The starting design was a nanobody (VHH) set against a helical face of RNA polymerase subunit sigma-70 from Actinomycetota, held there by all three CDR loops and part of its framework.

Target sequence: MTPVRRGAHGEGHLTIGAEFDGILAAARAGAPWAFERLYADLAPVVGGYARLQGSQEPEDITSEVFLGVFAGLSSFTGSEQQFRSWIFTIAYRRVTDERRRRSRRPVTMDADLEIVELLGGDAEQDALDLLGERRVHELCAGLSDDQREVILLRVIGDLAVEDVAHIVGKTAGAVKALQRRGLNALRRQLDRVGVSR

Starting nanobody: EVQLVESGGGLVQAGGSLGLSCSASGLTSSIVLTGWYRQAPGKQREFVARIFWFGSIDYADTVKGRFTISRDNAKNTVYLQMNSLKPEDTAVYYCSSLQLPRDRYWGQGTLVTVSS

Folding the sequences together gives this model.
């Protein structure tokens, strides 16, 4: 029995950095460690994004994103930023497809734990996770759907404005405006939630 | 024509253990994601566990530490060992396989009943 269970939560790393090209090449060659590295670093981020977008099947979204990415890996060329953009393009499409399929199902409030992990890494534990769930839901309640989509892709996906614009089908100017209005709305919600905590 | 056949379901007392298996036939690719889902009466189907072809494993929070997924590639079989069962684990358990180029397949399901 190994005494160390790699922490209770995986550490998502949005950026692999200097090793990216080598890892990508190894993954194209079929090396299991390279697939595992890409998945371990990015899957928590994709799962958190799906939850924050209201998915009721965030684990399925995550698995479909990575299976699609790994199936198409031989055709991908580009930077790590372009790789992230590809991942979140697929994630956005899958969440949108889920909404279309689920037109009658209520949106759940299950995004809490993964939001805390994304925003603070392995920040606070079970009790704070329960409190974090309520706070994140309250913060997101102040955003329009368009504002939320832009903010999440910019913050969680760390995507350039132009990439977000292509993903959501808007101009770069519209994305910047939505981001500004969304950040203002978040500030107002933080005043309500954080002060009255 | 991918076919998935679950087995191992049954009645078990709370605190007990049960092992499920999922045999796959007709797979055309080694790049496959296999998982377990469950659906309790009156509830939506929910994710339980999955295993990627490269070995990574994910569990739903509600089953971590109690359930273990594993795979035997020679037999094309995926297993779910369920320990410390609770009445809340009562459900029909479905095996699912997502095979490239992105076809998802489902088994017929196997009933697990956990009595208090």

Numbering runs sequentially along each chain, without an antibody scheme. Every structure and binding effect described here was predicted by computation, and none is an experimental result.

The binder's CDR2 aromatics, Phe52, Trp53 and Phe54, covered a patch including the target's Phe35, Tyr39 and Phe70. Its CDR3 leucines, Leu98 and Leu100, lay against target Leu67, while its Tyr37, Arg50 and Arg104 met an acidic stretch made up of Glu59, Asp60 and Glu64. Each step was compared with the parent sequence, meaning the best design up to that point.

The first step put tyrosine in place of Arg104, a CDR3 residue that formed a salt bridge with target Glu64. The variant ranked worse and was dropped. It had no reliable pose, but losing a positive charge beside an acidic surface was a plausible cause.

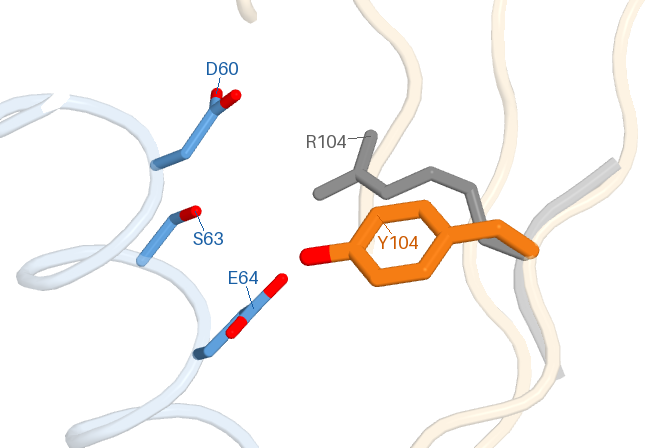
Tyrosine (orange) in place of Arg104 (gray), overlaid on the parent pose near target Asp60, Ser63 and Glu64 (blue). The close-ups each come from a single predicted structure, whose polar contacts are dashed; the text goes by what most predictions agree on, which may be fewer bonds.

Step two tried aspartate in place of CDR1's Leu33, which rested on target Ser63, and phenylalanine in place of CDR3's Leu100, which touched target Leu67 and Ala71. This ranked worse, with an uncertain pose, and the parent stayed. A carboxylate near the acidic stretch or a ring too bulky for its site could have been responsible.

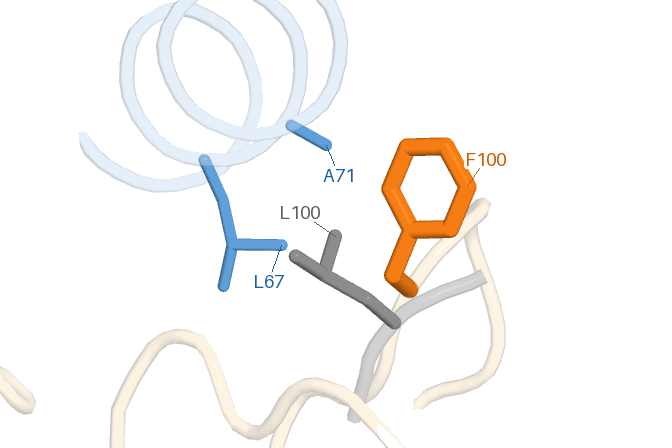
Phenylalanine in place of Leu100, overlaid on the parent pose beside target Leu67 and Ala71.

Next came glycine in place of Val32, a CDR1 residue with no lasting target contact. The modelled interaction got stronger, and this became the parent sequence. Gly32 only grazed target Leu67, so contacts did not explain the gain. Extra backbone freedom may have helped the loop settle.

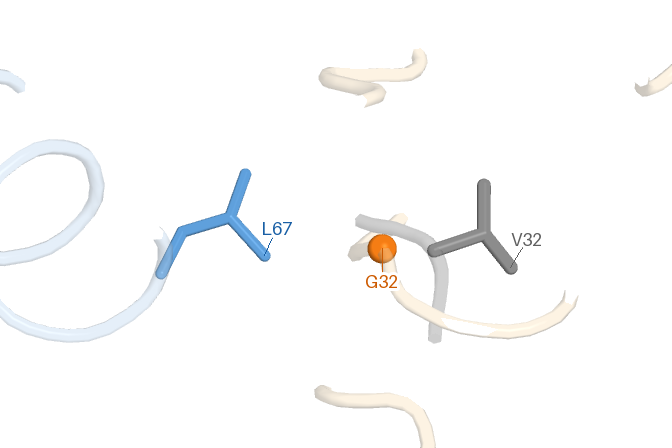
Glycine in place of Val32, with target Leu67.

Step four combined phenylalanine in place of Ile31, serine in place of Arg50 and aspartate in place of Ser56. In CDR1, Ile31 had brushed target Leu67 and Ala71. In CDR2, Ser56 lay on target Tyr39, and Arg50 hydrogen-bonded to Tyr39, Ser63 and the backbone of Glu59. The combination ranked far worse and was discarded. No dependable pose emerged. Serine probably could not span the arginine's network, though the other swaps may also have hurt.

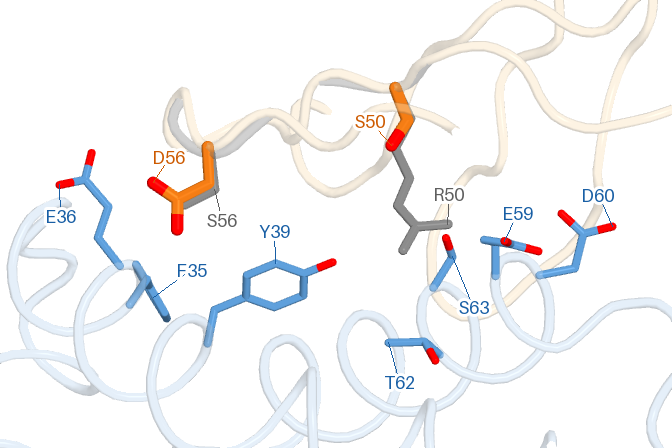
Serine in place of Arg50 and aspartate in place of Ser56, overlaid on the parent pose near target Glu36, Tyr39, Glu59 and Ser63.

Step five used valine in place of Leu33 and histidine in place of Ser56, residues that sat against target Ser63 and Tyr39 respectively. The modelled interaction became much stronger, and both swaps were carried forward. Val33 still touched Ser63, while His56 kept Tyr39 and also packed against and hydrogen-bonded to target Glu36.

The pose shifted too. Binder Ile31 reached target Phe70, Arg50 gained a hydrogen bond to Thr62, and Arg102 paired with Asp97, while Phe54 left Phe70 and Arg50 stopped packing against Ser63. A smaller residue at 33 and a longer one at 56 may have reseated the binder, but their shares could not be separated.

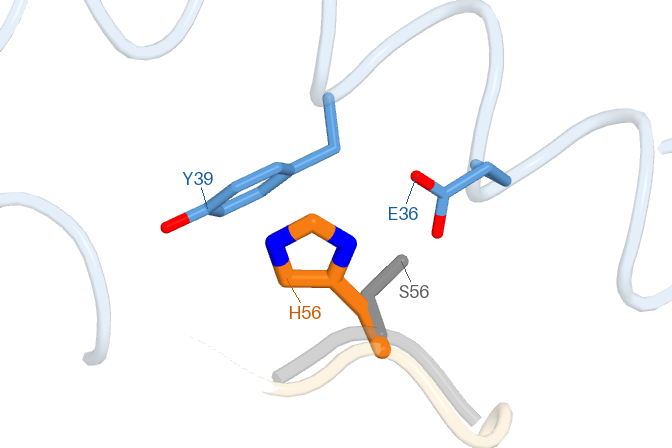
Histidine in place of Ser56, with target Glu36 and Tyr39.

Step six placed tyrosine in place of Arg50, serine in place of Arg102 and glutamine in place of Arg104. Arg50 had its hydrogen-bond network, CDR3's Arg102 bridged to target Asp97 while lying against the like-charged Arg94, and Arg104 now paired with target Asp60. The result ranked far worse, lacked a trustworthy pose and was set aside. Removing so much positive charge opposite an acidic face was the likely problem.

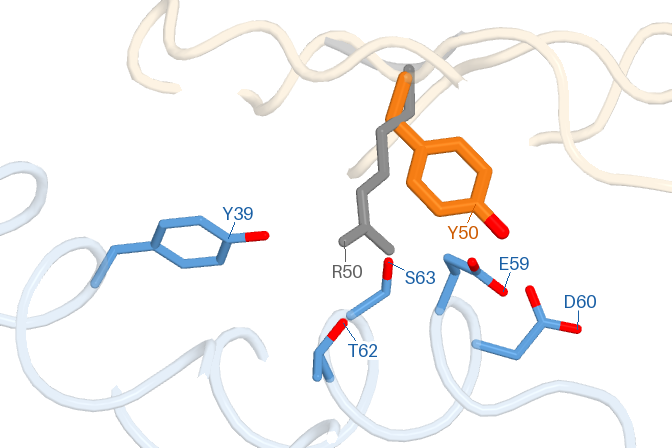
Tyrosine in place of Arg50, overlaid on the parent pose among target Tyr39, Glu59, Thr62 and Ser63.

Step seven paired histidine in place of Arg50 with isoleucine in place of Asp58, both CDR2 residues that hydrogen-bonded to target Tyr39. The modelled interaction got much weaker, so neither was kept. Of the arginine's partners, His50 held only Ser63, and Ile58 scarcely reached Tyr39. Histidine seemed too short for the network, and isoleucine's side chain could not hydrogen-bond at all.

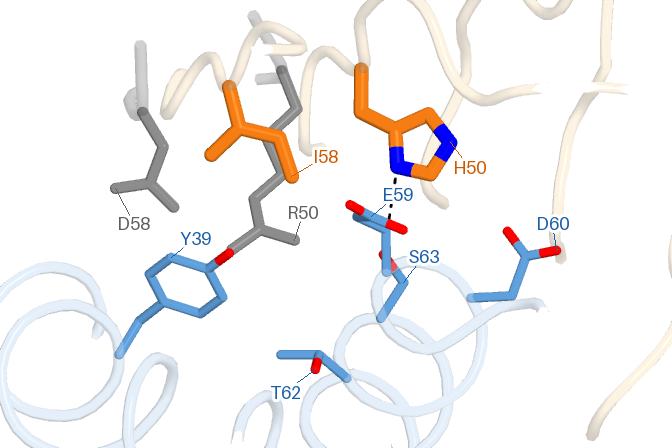
Histidine in place of Arg50 and isoleucine in place of Asp58, with target Tyr39, Glu59, Thr62 and Ser63.

In step eight, histidine went in place of Asp58, the partner of target Tyr39, and glutamate in place of Arg102, which lay by target Arg94 and Asp97. The pair ranked far worse and was dropped. Glu102 did form a salt bridge with Arg94, and binder Arg50 gained one with Asp60. However, His58 rested on target Glu59 without bonding to Tyr39, and binder Ile31, Val33 and Phe47 lost their packing against Phe70, Ser63 and Glu59 respectively. The new charge pairs apparently could not offset a poorer fit.

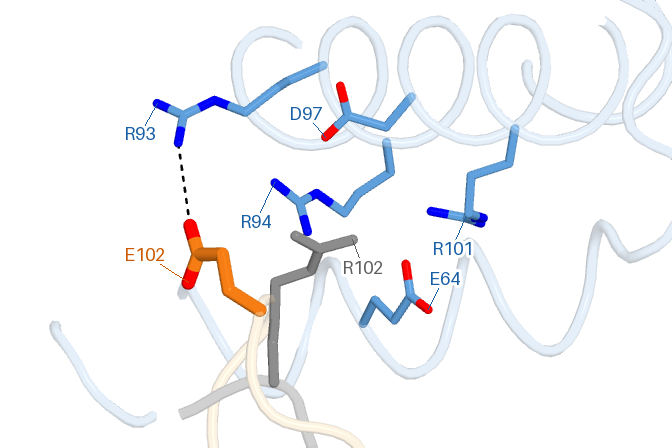
Glutamate in place of Arg102, with target Glu64, Arg94 and Asp97.

Step nine tested arginine in place of Leu100, which leaned on target Leu67. The ranking was about level, and the parent stood. Arg100 made only glancing contact with Leu67. Binder Pro101 settled onto Leu67 and Gly68 and Phe54 regained Phe70, while Ile31 lost Phe70 and Trp53 lost Phe35. These trades may have cancelled out.

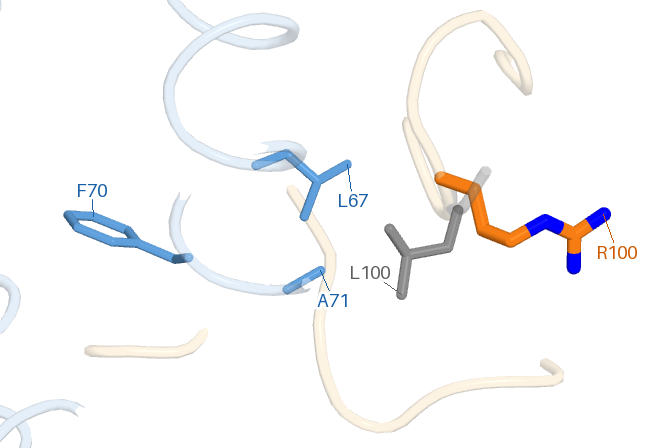
Arginine in place of Leu100, with target Leu67, Phe70 and Ala71.

Step ten brought threonine in place of Gly32, which skimmed target Leu67, and tyrosine in place of Arg50, with its bonds to target Tyr39, Glu59, Thr62 and Ser63. It ranked far worse and went no further. With no credible pose, the cause was open. Tyrosine lacks arginine's charge and spread of donors, and threonine restored a branched side chain where removing one had helped.

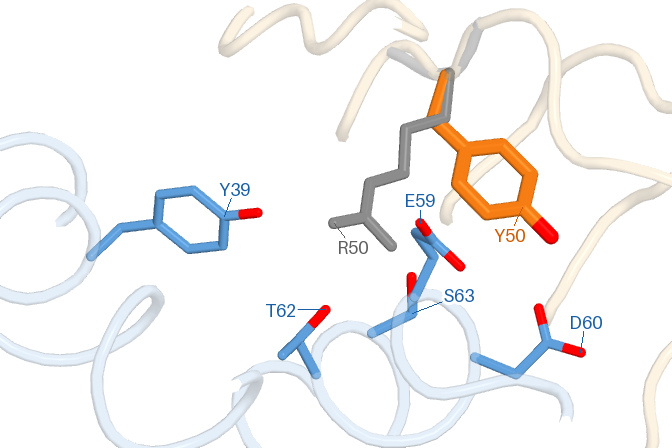
Tyrosine in place of Arg50, laid onto the parent pose beside target Tyr39, Glu59, Thr62 and Ser63.

Step eleven introduced alanine in place of His56, which contacted target Glu36 and Tyr39, and serine in place of Pro101, a CDR3 residue just touching target Leu67. The modelled interaction was essentially unchanged, and the parent was retained. Ala56 kept only Tyr39, and Ser101 made no steady contact. Binder Val33 picked up Leu67, while Arg50 lost its bond to Thr62. The histidine's bond to Glu36 therefore looked dispensable, hinting that Val33 mattered in step five.

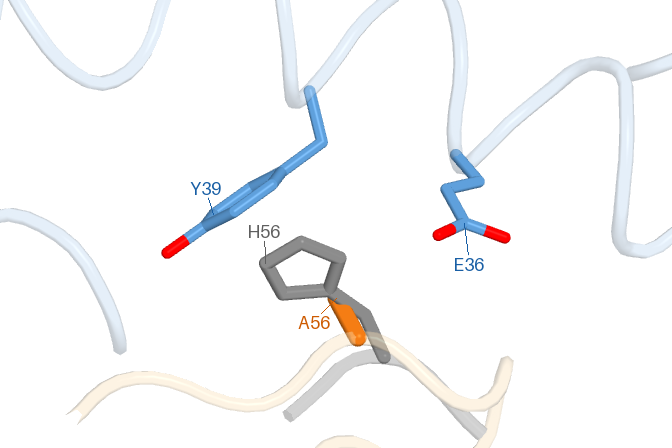
Alanine in place of His56, with target Glu36 and Tyr39.

Step twelve had alanine in place of Gly32, at the edge of target Leu67, and threonine in place of Arg50, within the network around target Ser63. The variant ranked far worse and was rejected. No pose could be relied on. Threonine was probably too short to reach the arginine's partners, although even a methyl group at 32 might have carried a cost.

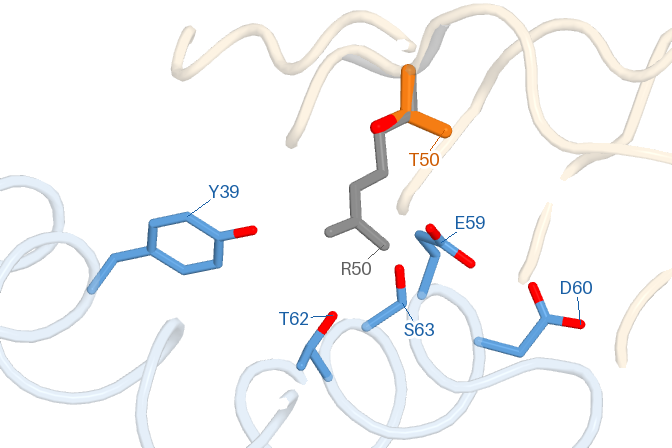
Threonine in place of Arg50, overlaid on the parent pose near target Tyr39, Glu59, Thr62 and Ser63.

Step thirteen combined alanine in place of Ile31, aspartate in place of Gly32 and tryptophan in place of His56. The old residues had touched target Phe70, Leu67 (lightly), and Glu36 and Tyr39, respectively. This ranked far worse, leaving the parent in place. The pose was unresolved, and lost packing at 31, a charge beside Leu67 and crowding at 56 were all possible causes.

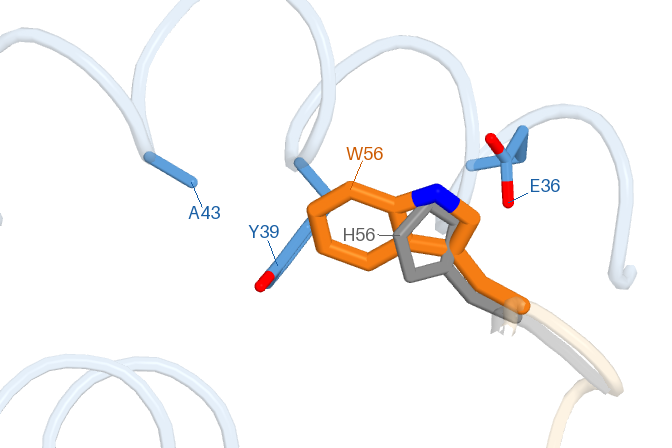
Tryptophan in place of His56, overlaid on the parent pose with target Glu36, Tyr39 and Ala43.

Step fourteen put leucine in place of Arg102, which paired with target Asp97 next to Arg94. It ranked about the same and was not adopted. Leu102 lay against target Glu64 and Leu67, and binder Arg50 lost its bond to Thr62. New packing and relief from repulsion may have balanced the missing salt bridge, suggesting that losing Arg102 was not the main trouble in steps six and eight.

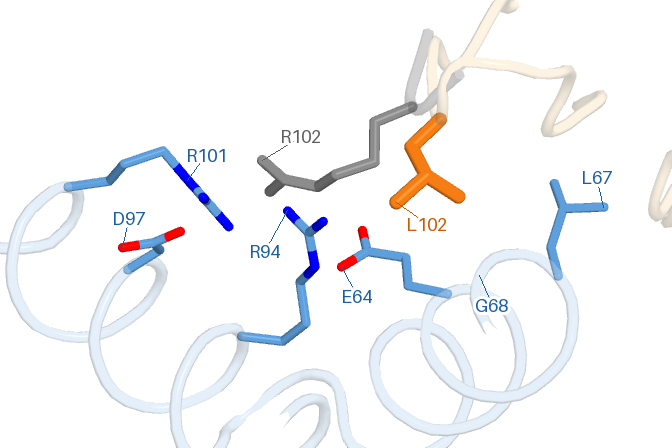
Leucine in place of Arg102, with target Glu64, Leu67, Arg94 and Asp97.

Step fifteen used valine in place of Thr28, methionine in place of Leu98 and threonine in place of Gln99. CDR1's Thr28 had no stable contact. In CDR3, Leu98 lay against target Ser63, Glu64 and Leu67, and Gln99 grazed Leu67. The design ranked better, and all three swaps were kept. Met98 packed along Asp60, Ser63 and Glu64, and binder Val33 gained Leu67, while Val28 stayed clear and Thr99 still only brushed Leu67. Flexible methionine may have followed the helix more closely, but no swap was tested alone.

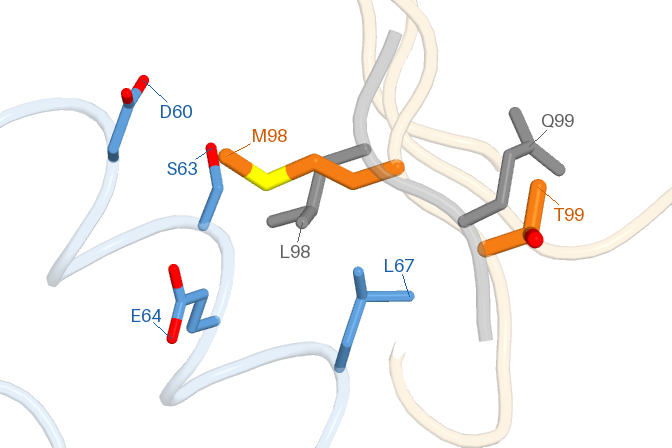
Methionine in place of Leu98 and threonine in place of Gln99, with target Asp60, Ser63, Glu64 and Leu67.

That design was the best overall and ranked far better than the start, with a confidently predicted interface. It carried Val28, Gly32, Val33, His56, Met98 and Thr99.

Final nanobody: EVQLVESGGGLVQAGGSLGLSCSASGLVSSIGVTGWYRQAPGKQREFVARIFWFGHIDYADTVKGRFTISRDNAKNTVYLQMNSLKPEDTAVYYCSSMTLPRDRYWGQGTLVTVSS

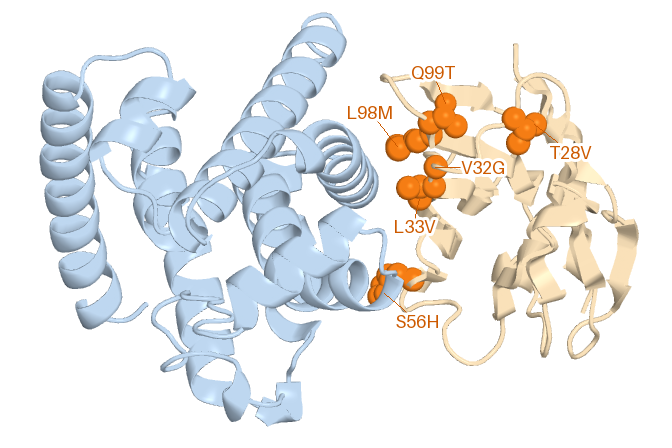
The final complex, with the target pale blue, the binder pale orange and side chains that differ from the start as orange spheres.

For this target, the predictions favored hydrophobic cover over its Phe35, Tyr39, Leu67 and Phe70, supplied by binder Ile31, Leu100 and the CDR2 aromatics at 52 to 54, though those aromatics were never varied. Around target Tyr39 and the acidic stretch, they favored long, positive donors at binder positions 50 and 104, and a hydrogen-bond acceptor at 58. Every variant lacking Arg50 or Asp58 ranked far worse, though each also carried other swaps. Glycine suited position 32, and the best design had a compact valine at 33 and a flexible methionine at 98.

Positions 56, 100, 101 and 102 tolerated some change. The predictions argued against stripping Arg50 or Arg104, restoring a side chain at 32, or chasing a new salt bridge at the expense of existing packing. Aspartate at 32, 33 or 56 appeared only in combinations that ranked worse, so it also deserved caution.